Designing a minibinder against a speckle type BTB/POZ protein

How can a small protein cover a greasy patch while also satisfying the backbone groups and charges around it? This site on the speckle type BTB/POZ protein from Myotis poses that problem, with an exposed strand lying beside hydrophobic helical surface. All structures and binding changes here are computational predictions, not observations.

Target sequence: MQWSRTKSRIEIIDMEPGVFNEMMCFIYTEKAPNLDKMVDGLLAAADKYALELLKVMCEEALCRHLSEENAAEMLTLADLHRADQLKPQAVDFINSHAEDILETEEWQAMVGSHPHLVAANSPQSLT

Starting binder, 83 residues: ERRRRYLLFELRFRGGYAVYILEDDDGVITIRAFDERTGTVYEFEDRFPDLARRFRRRRRRFGRSDPALARLFRILRRERRRQ

Here is the predicted structure of the unmutated complex.
Amino acid sequence: MQWSRTKSRIEIIDMEPGVFNEMMCFIYTEKAPNLDKMVDGLLAAADKYALELLKVMCEEALCRHLSEENAAEMLTLADLHRADQLKPQAVDFINSHAEDILETEEWQAMVGSHPHLVAANSPQSLT
Amino acid sequence: ERRRRYLLFELRFRGGYAVYILEDDDGVITIRAFDERTGTVYEFEDRFPDLARRFRRRRRRFGRSDPALARLFRILRRERRRQ
């Protein structure tokens, strides 16, 4: 009987303990002092556990770091976690820098792995 | 004997880290961590000592009626069913 699986037990395989601790700090305090150090993991946790304010905080941090080098990755991340603040900012950034971004290996990798993002977000005036 | 605590969730992370979410008879939530690698046990209120003071001053308890905790618990119950 005691060697049966505990009904209260949940395996957490998709989150590092440090990310969980930061999420709990947010629940206790509404602050996440280490957010910038773990923003990708914290965004995923905020999406999974429906912590909308924390999610927006993560998206704002990611928006501040948009660049030609990471824009394709940011769009992919926004789609994965349904980051509705980050996604339009990433699309606008890509459209504004299309000549430089469309030639990058990062963009070409995204075209291969996430073609739905290319089709849905093609620049209207690119050509 | 009147202060019984009931285990609501045991969260198991890779590397031997575990988090235990407990509720007492008054509905107050306690969150306890255990790190098997170091043998360390601590309660999250000990990490955030001003928090208990803030909740007491606002005449509220850190319990399942807190909106963020309620959402967390709903998701954790759903994840438990999937496993």

The binder's first strand pairs with the target's backbone from S8 to I12. Its sheet and loops cover target F20, M24 and Y28, and its second helix runs past target I27, Y49 and I10. Each variant makes two swaps in the template, the best design so far, which at first is the starting binder. Swaps always name binder residues.

Variant 1. E1→M and E45→R replace loop glutamates: E1 has no lasting contact, and E45 only grazes target Y28. The pair is predicted to impair binding. Neither new residue engages the target, and the binder shifts, separating its L11 from target F20. The local contacts do not explain the shift.

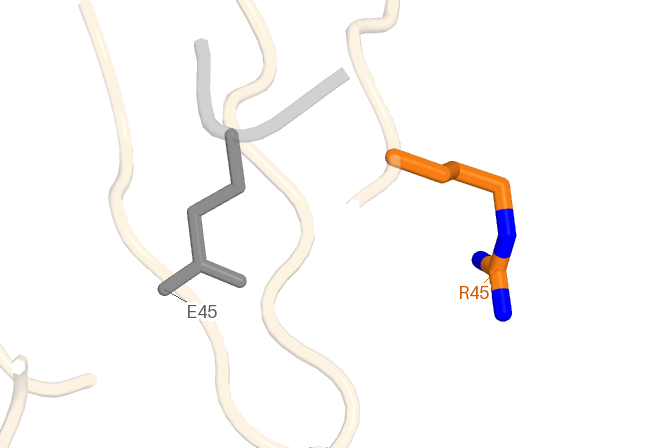
E45→R, with the old binder laid onto the new pose and no target residue near enough to draw; close-ups show old side chains gray, new ones orange and target residues blue. Dashes in these pictures mark polar contacts in a single prediction; a bond that most other predictions lack is treated as absent in the text.

Variant 2. A68→R and R80→L alter the second helix, where A68 touches target I27, and R80 lies against target S8 and I10 and hydrogen-bonds to the K7 backbone. These swaps are expected to hurt. R68 reaches target I27 and Y28, while L80 touches target K7, S8 and I10. Leucine's side chain cannot hydrogen-bond, which may account for some of the cost.

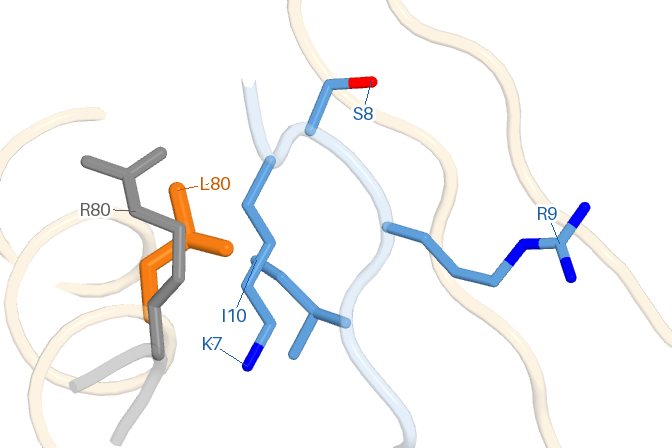
R80→L beside target K7, S8, R9 and I10.

Variant 3. F9→H and L76→Q change residues that both rest on target I10, with L76 also meeting target Y49. Binding is predicted to be greatly impaired, and the binder has no reliable placement. Polar groups are probably poor cover for an isoleucine, since burying them sheds water without supplying a partner.

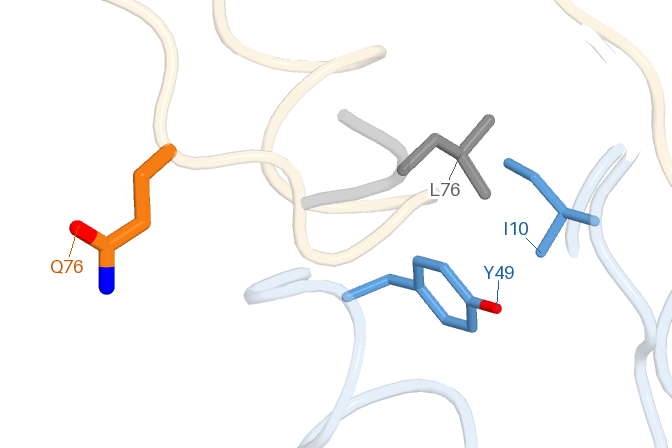
L76→Q near target I10 and Y49, with the variant laid onto the template's pose.

Variant 4. R12→D changes a paired strand residue lying against target E11 and the like-charged R9, and L51→I changes a first-helix contact with target Y28. The combination is expected to hurt badly, leaving the pose uncertain. Although aspartate removes the like charge, it favors strands poorly, and isoleucine branches near the backbone, so either could disturb the fit.

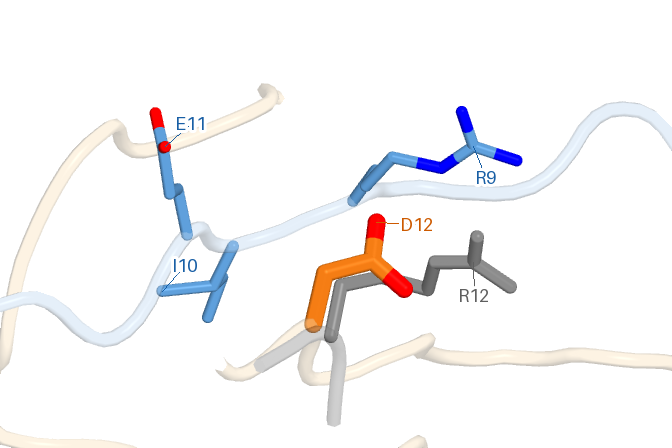
R12→D beside target R9, I10 and E11.

Variant 5. L11→A and L72→F act at the center, where L11 touches target I10, I12 and F20, and L72 touches target M24 and Y49. A large impairment of binding is predicted, with no dependable pose. Alanine may leave a cavity, and phenylalanine may crowd its neighbors.

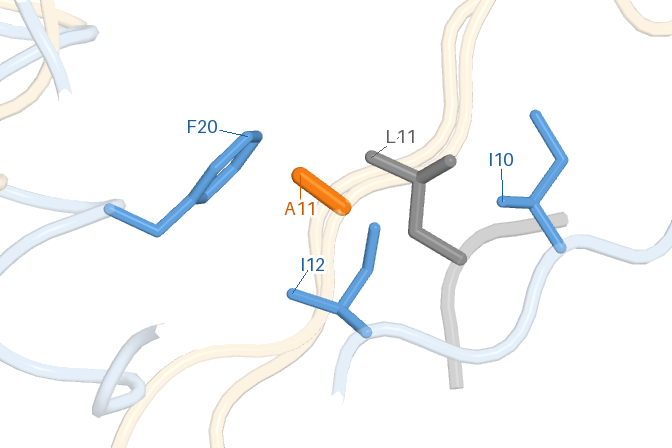
L11→A near target I10, I12 and F20, with the variant laid onto the template's pose.

Variant 6. L51→N and I75→H replace the residues resting on target Y28 and Y49, respectively. Together they are predicted to impair binding severely. Neither newcomer holds a contact, and the binder moves, pulling its F62 away from target I27 and Y28. Losing hydrocarbon cover on both tyrosines is a plausible cause.

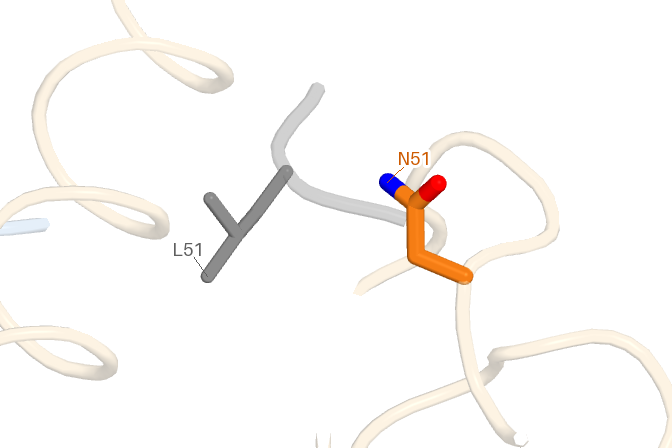
L51→N, with the old binder laid onto the new pose and no target residue near enough to draw.

Variant 7. F13→Y adds a hydroxyl to a ring nestled among target I12, E16, P17 and F20, while R14→F replaces a loop residue that skims target I12, I13 and P17. This is expected to hurt greatly, and no convincing complex emerges. The hydroxyl may lack room or a partner, though the loop swap could equally be responsible.

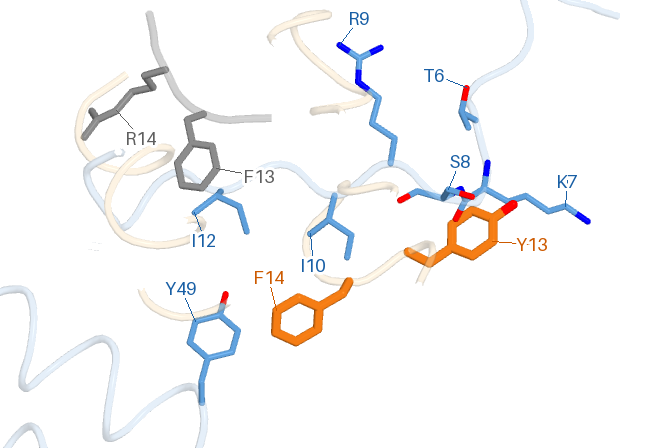
F13→Y and R14→F, with the variant laid onto the template's pose and target T6 to I10, I12 and Y49 drawn.

Variant 8. F62→M replaces a loop ring touching target I27 and Y28, and R71→L removes a side chain hydrogen-bonded to the target's A50 backbone. The variant is predicted to impair binding. In a shifted pose, M62 meets target I10 instead and L71 has no steady partner. The flat ring may locate this loop better than flexible methionine does.

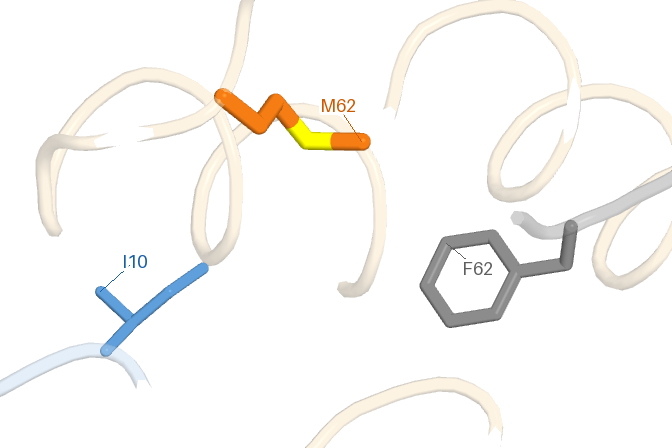
F62→M near target I10, with the old binder laid onto the new pose.

Variant 9. L51→I and F62→Y change two neighbors of target Y28, with F62 also covering target I27. Modest as they look, the swaps are expected to hurt severely. The binder moves, and both positions lose their contacts. Every variant altering L51 has fared badly, suggesting that leucine's shape matters, although it is never changed alone.

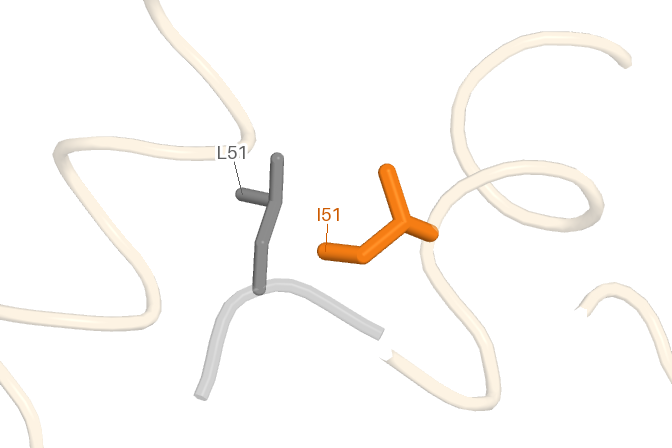
L51→I, with the old binder laid onto the new pose and no target residue near enough to draw.

Variant 10. Y17→H changes a second-strand residue that touches target P17 and hydrogen-bonds to target N21, while L76→W enlarges a contact with target I10 and Y49. Binding is predicted to be heavily impaired, with the placement unresolved. Histidine may fall short of tyrosine's reach, and tryptophan may overfill a space suited to leucine.

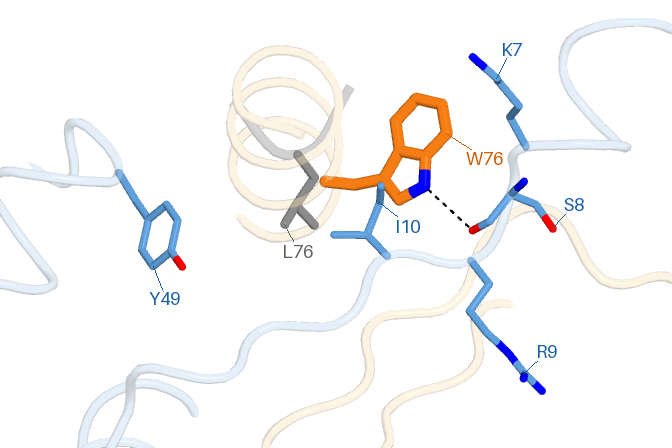
L76→W beside target K7 to I10 and Y49.

Variant 11. F13→V shrinks the residue among target I12, E16, P17 and F20, and I75→E puts a charge where isoleucine meets target Y49. The pair is expected to hurt a great deal, and no trustworthy pose results. Variants with tyrosine and valine at 13 both suffer, consistent with a site that fits phenylalanine closely, though E75 may contribute here.

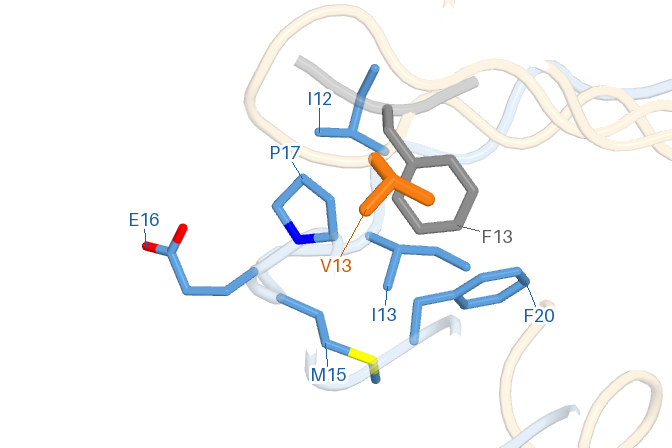
F13→V among target I12, I13, M15, E16, P17 and F20.

Variant 12. Y17→L replaces the partner of target P17 and N21, and I75→L reshapes the contact with target Y49. Severe impairment of binding is predicted, without a well-defined complex. L17 would forfeit both the ring and its hydrogen bond, a possible explanation that cannot be separated from the helix swap.

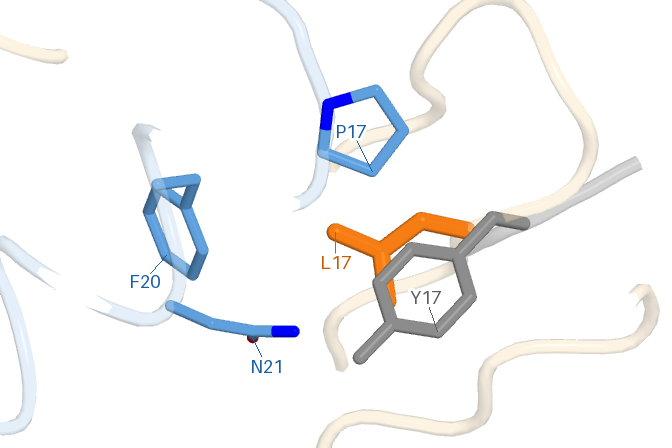
Y17→L beside target P17, F20 and N21.

Variant 13. F44→L trims a loop residue touching target M24 and Y28, and R71→G removes the side chain bonded to the target's A50 backbone. These swaps are predicted to improve binding, and both enter the template. L44 keeps its contact with target M24, which binder F48 now also reaches, while G71 has none. The smaller L44 may let the loop settle, and the hydrogen bond from R71 appears dispensable.

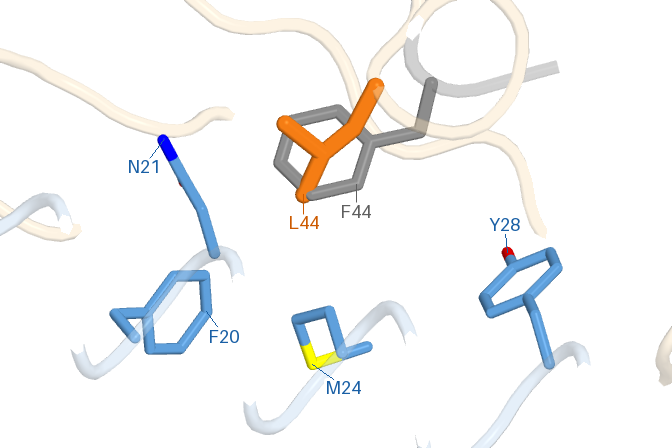
F44→L beside target F20, N21, M24 and Y28.

Variant 14. L22→F and T40→E alter strand positions with no lasting target contact. Predicted binding is about the same, so the template stays. The new residues also stay clear of the target, which probably explains the tolerance.

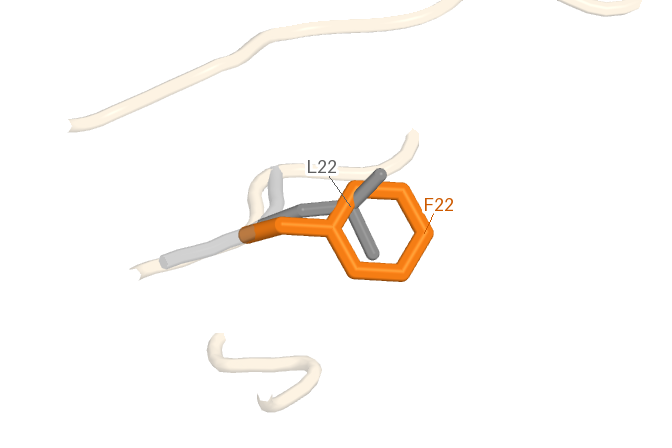
L22→F, with no target residue near enough to draw.

Variant 15. A68→R and I75→T change the second helix, where A68 now only brushes target I27, and I75 lies against target K48 and Y49. The pair is expected to help, and both swaps are carried forward. R68 forms a salt bridge with target E30, while T75 retains isoleucine's contacts and hydrogen-bonds to the target's K48 backbone. Binder E79 also pairs with target K48, and binder R60 bonds to the target's Y28 backbone. Threonine may suit this edge because, unlike histidine, glutamate or leucine, it keeps isoleucine's branching, but neither swap can take sole credit.

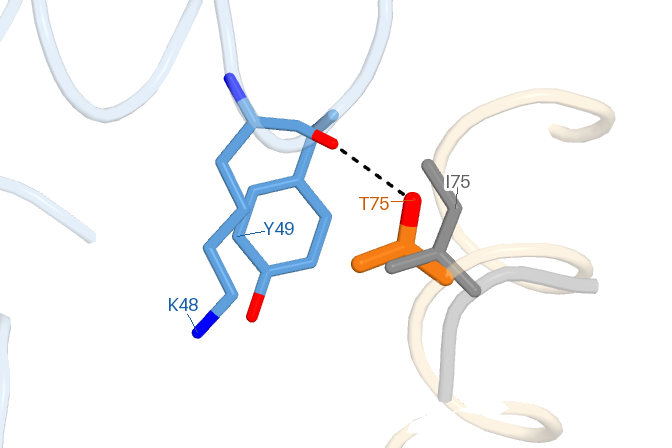
I75→T beside target K48 and Y49.

Variant 16. S65→V changes a loop residue with no steady contact, and R80→L changes one resting on target I10. Together they are predicted to impair binding. V65 stays unengaged, L80 touches target K7, S8 and I10, and binder R60 loses its hydrogen bond. R80→L is shared with variant 2, hinting that it, rather than A68→R, was the liability there.

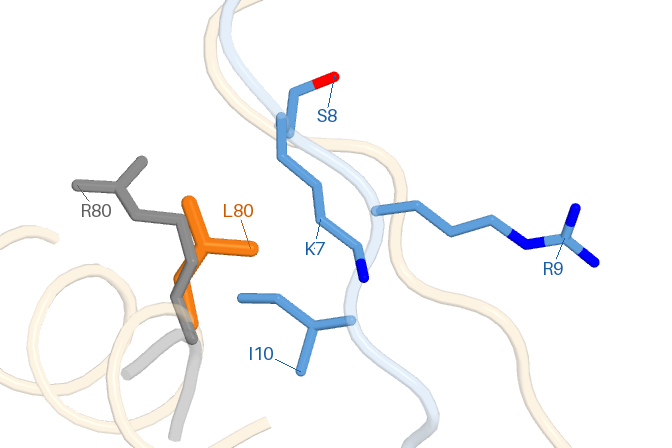
R80→L near target K7, S8, R9 and I10.

Variant 17. E10→D shortens a paired strand residue that forms a salt bridge with target R9, while A33→T enlarges a residue without target contact. This is expected to hurt. D10 keeps the backbone pairing but loses the bridge, probably for lack of reach. T33 only grazes target N21, and binder F48 slips off target M24 and Y28.

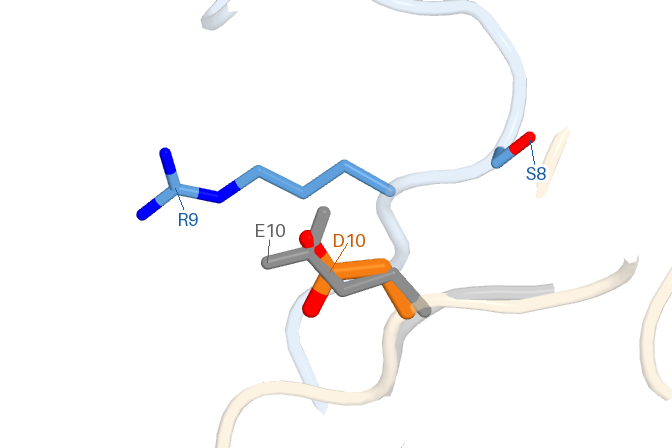
E10→D beside target S8 and R9.

Variant 18. Y17→L replaces the residue touching target P17 and hydrogen-bonding to target N21, and F48→Q replaces a ring spread over target M24, C25 and Y28. Binding is predicted to be greatly impaired, and the binder cannot be placed reliably. Losing two aromatic rings probably leaves this helical face poorly covered.

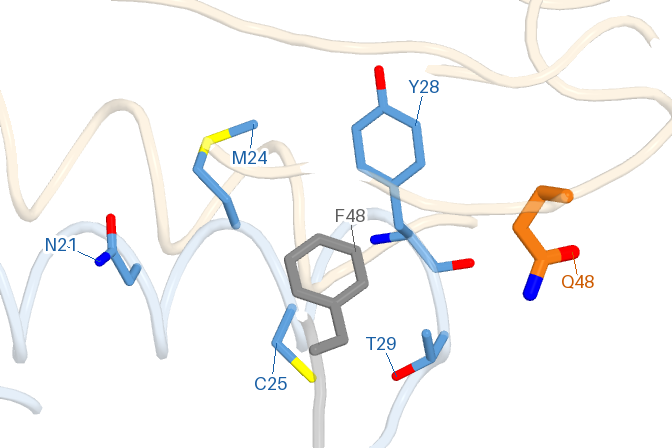
F48→Q near target N21, M24, C25, Y28 and T29, with the variant laid onto the template's pose.

The best design is variant 15, which carries F44→L, A68→R, R71→G and I75→T. It has a confidently modelled interface and is predicted to improve binding over the start.

Final binder: ERRRRYLLFELRFRGGYAVYILEDDDGVITIRAFDERTGTVYELEDRFPDLARRFRRRRRRFGRSDPRLAGLFRTLRRERRRQ

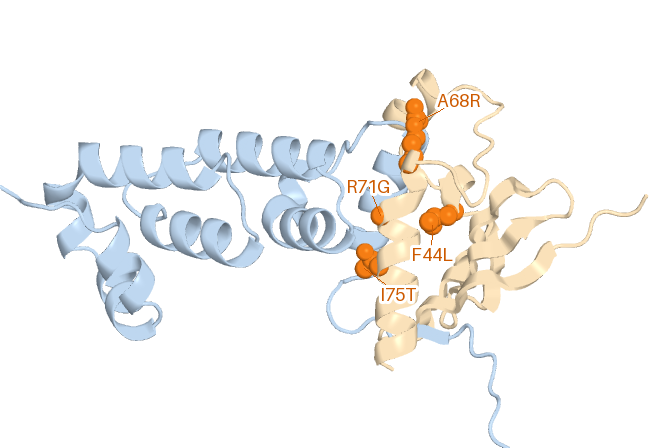
The final complex, with the target pale blue, the binder pale orange and side chains that differ from the start as orange spheres.

What does this target want? Since swaps come in pairs, preferences at single positions remain inferences. The predictions favor strand pairing through binder E10 and R12, with glutamate long enough to reach target R9. They favor a closely fitted hydrophobic center: binder F9, L11, F13 and L76 around target I10, I12 and F20, and binder L44, F48, F62 and L72 across target M24, I27, Y28 and Y49. Binder L51 and R80 are also best kept.

At the rim, the predictions favor polar groups with partners: binder Y17 for target N21, R68 for target E30, and T75 and E79 for target K48. They disfavor polar replacements in the center, changes in the size of its leucines, and the loss of the rings at binder positions 13, 17, 48 and 62.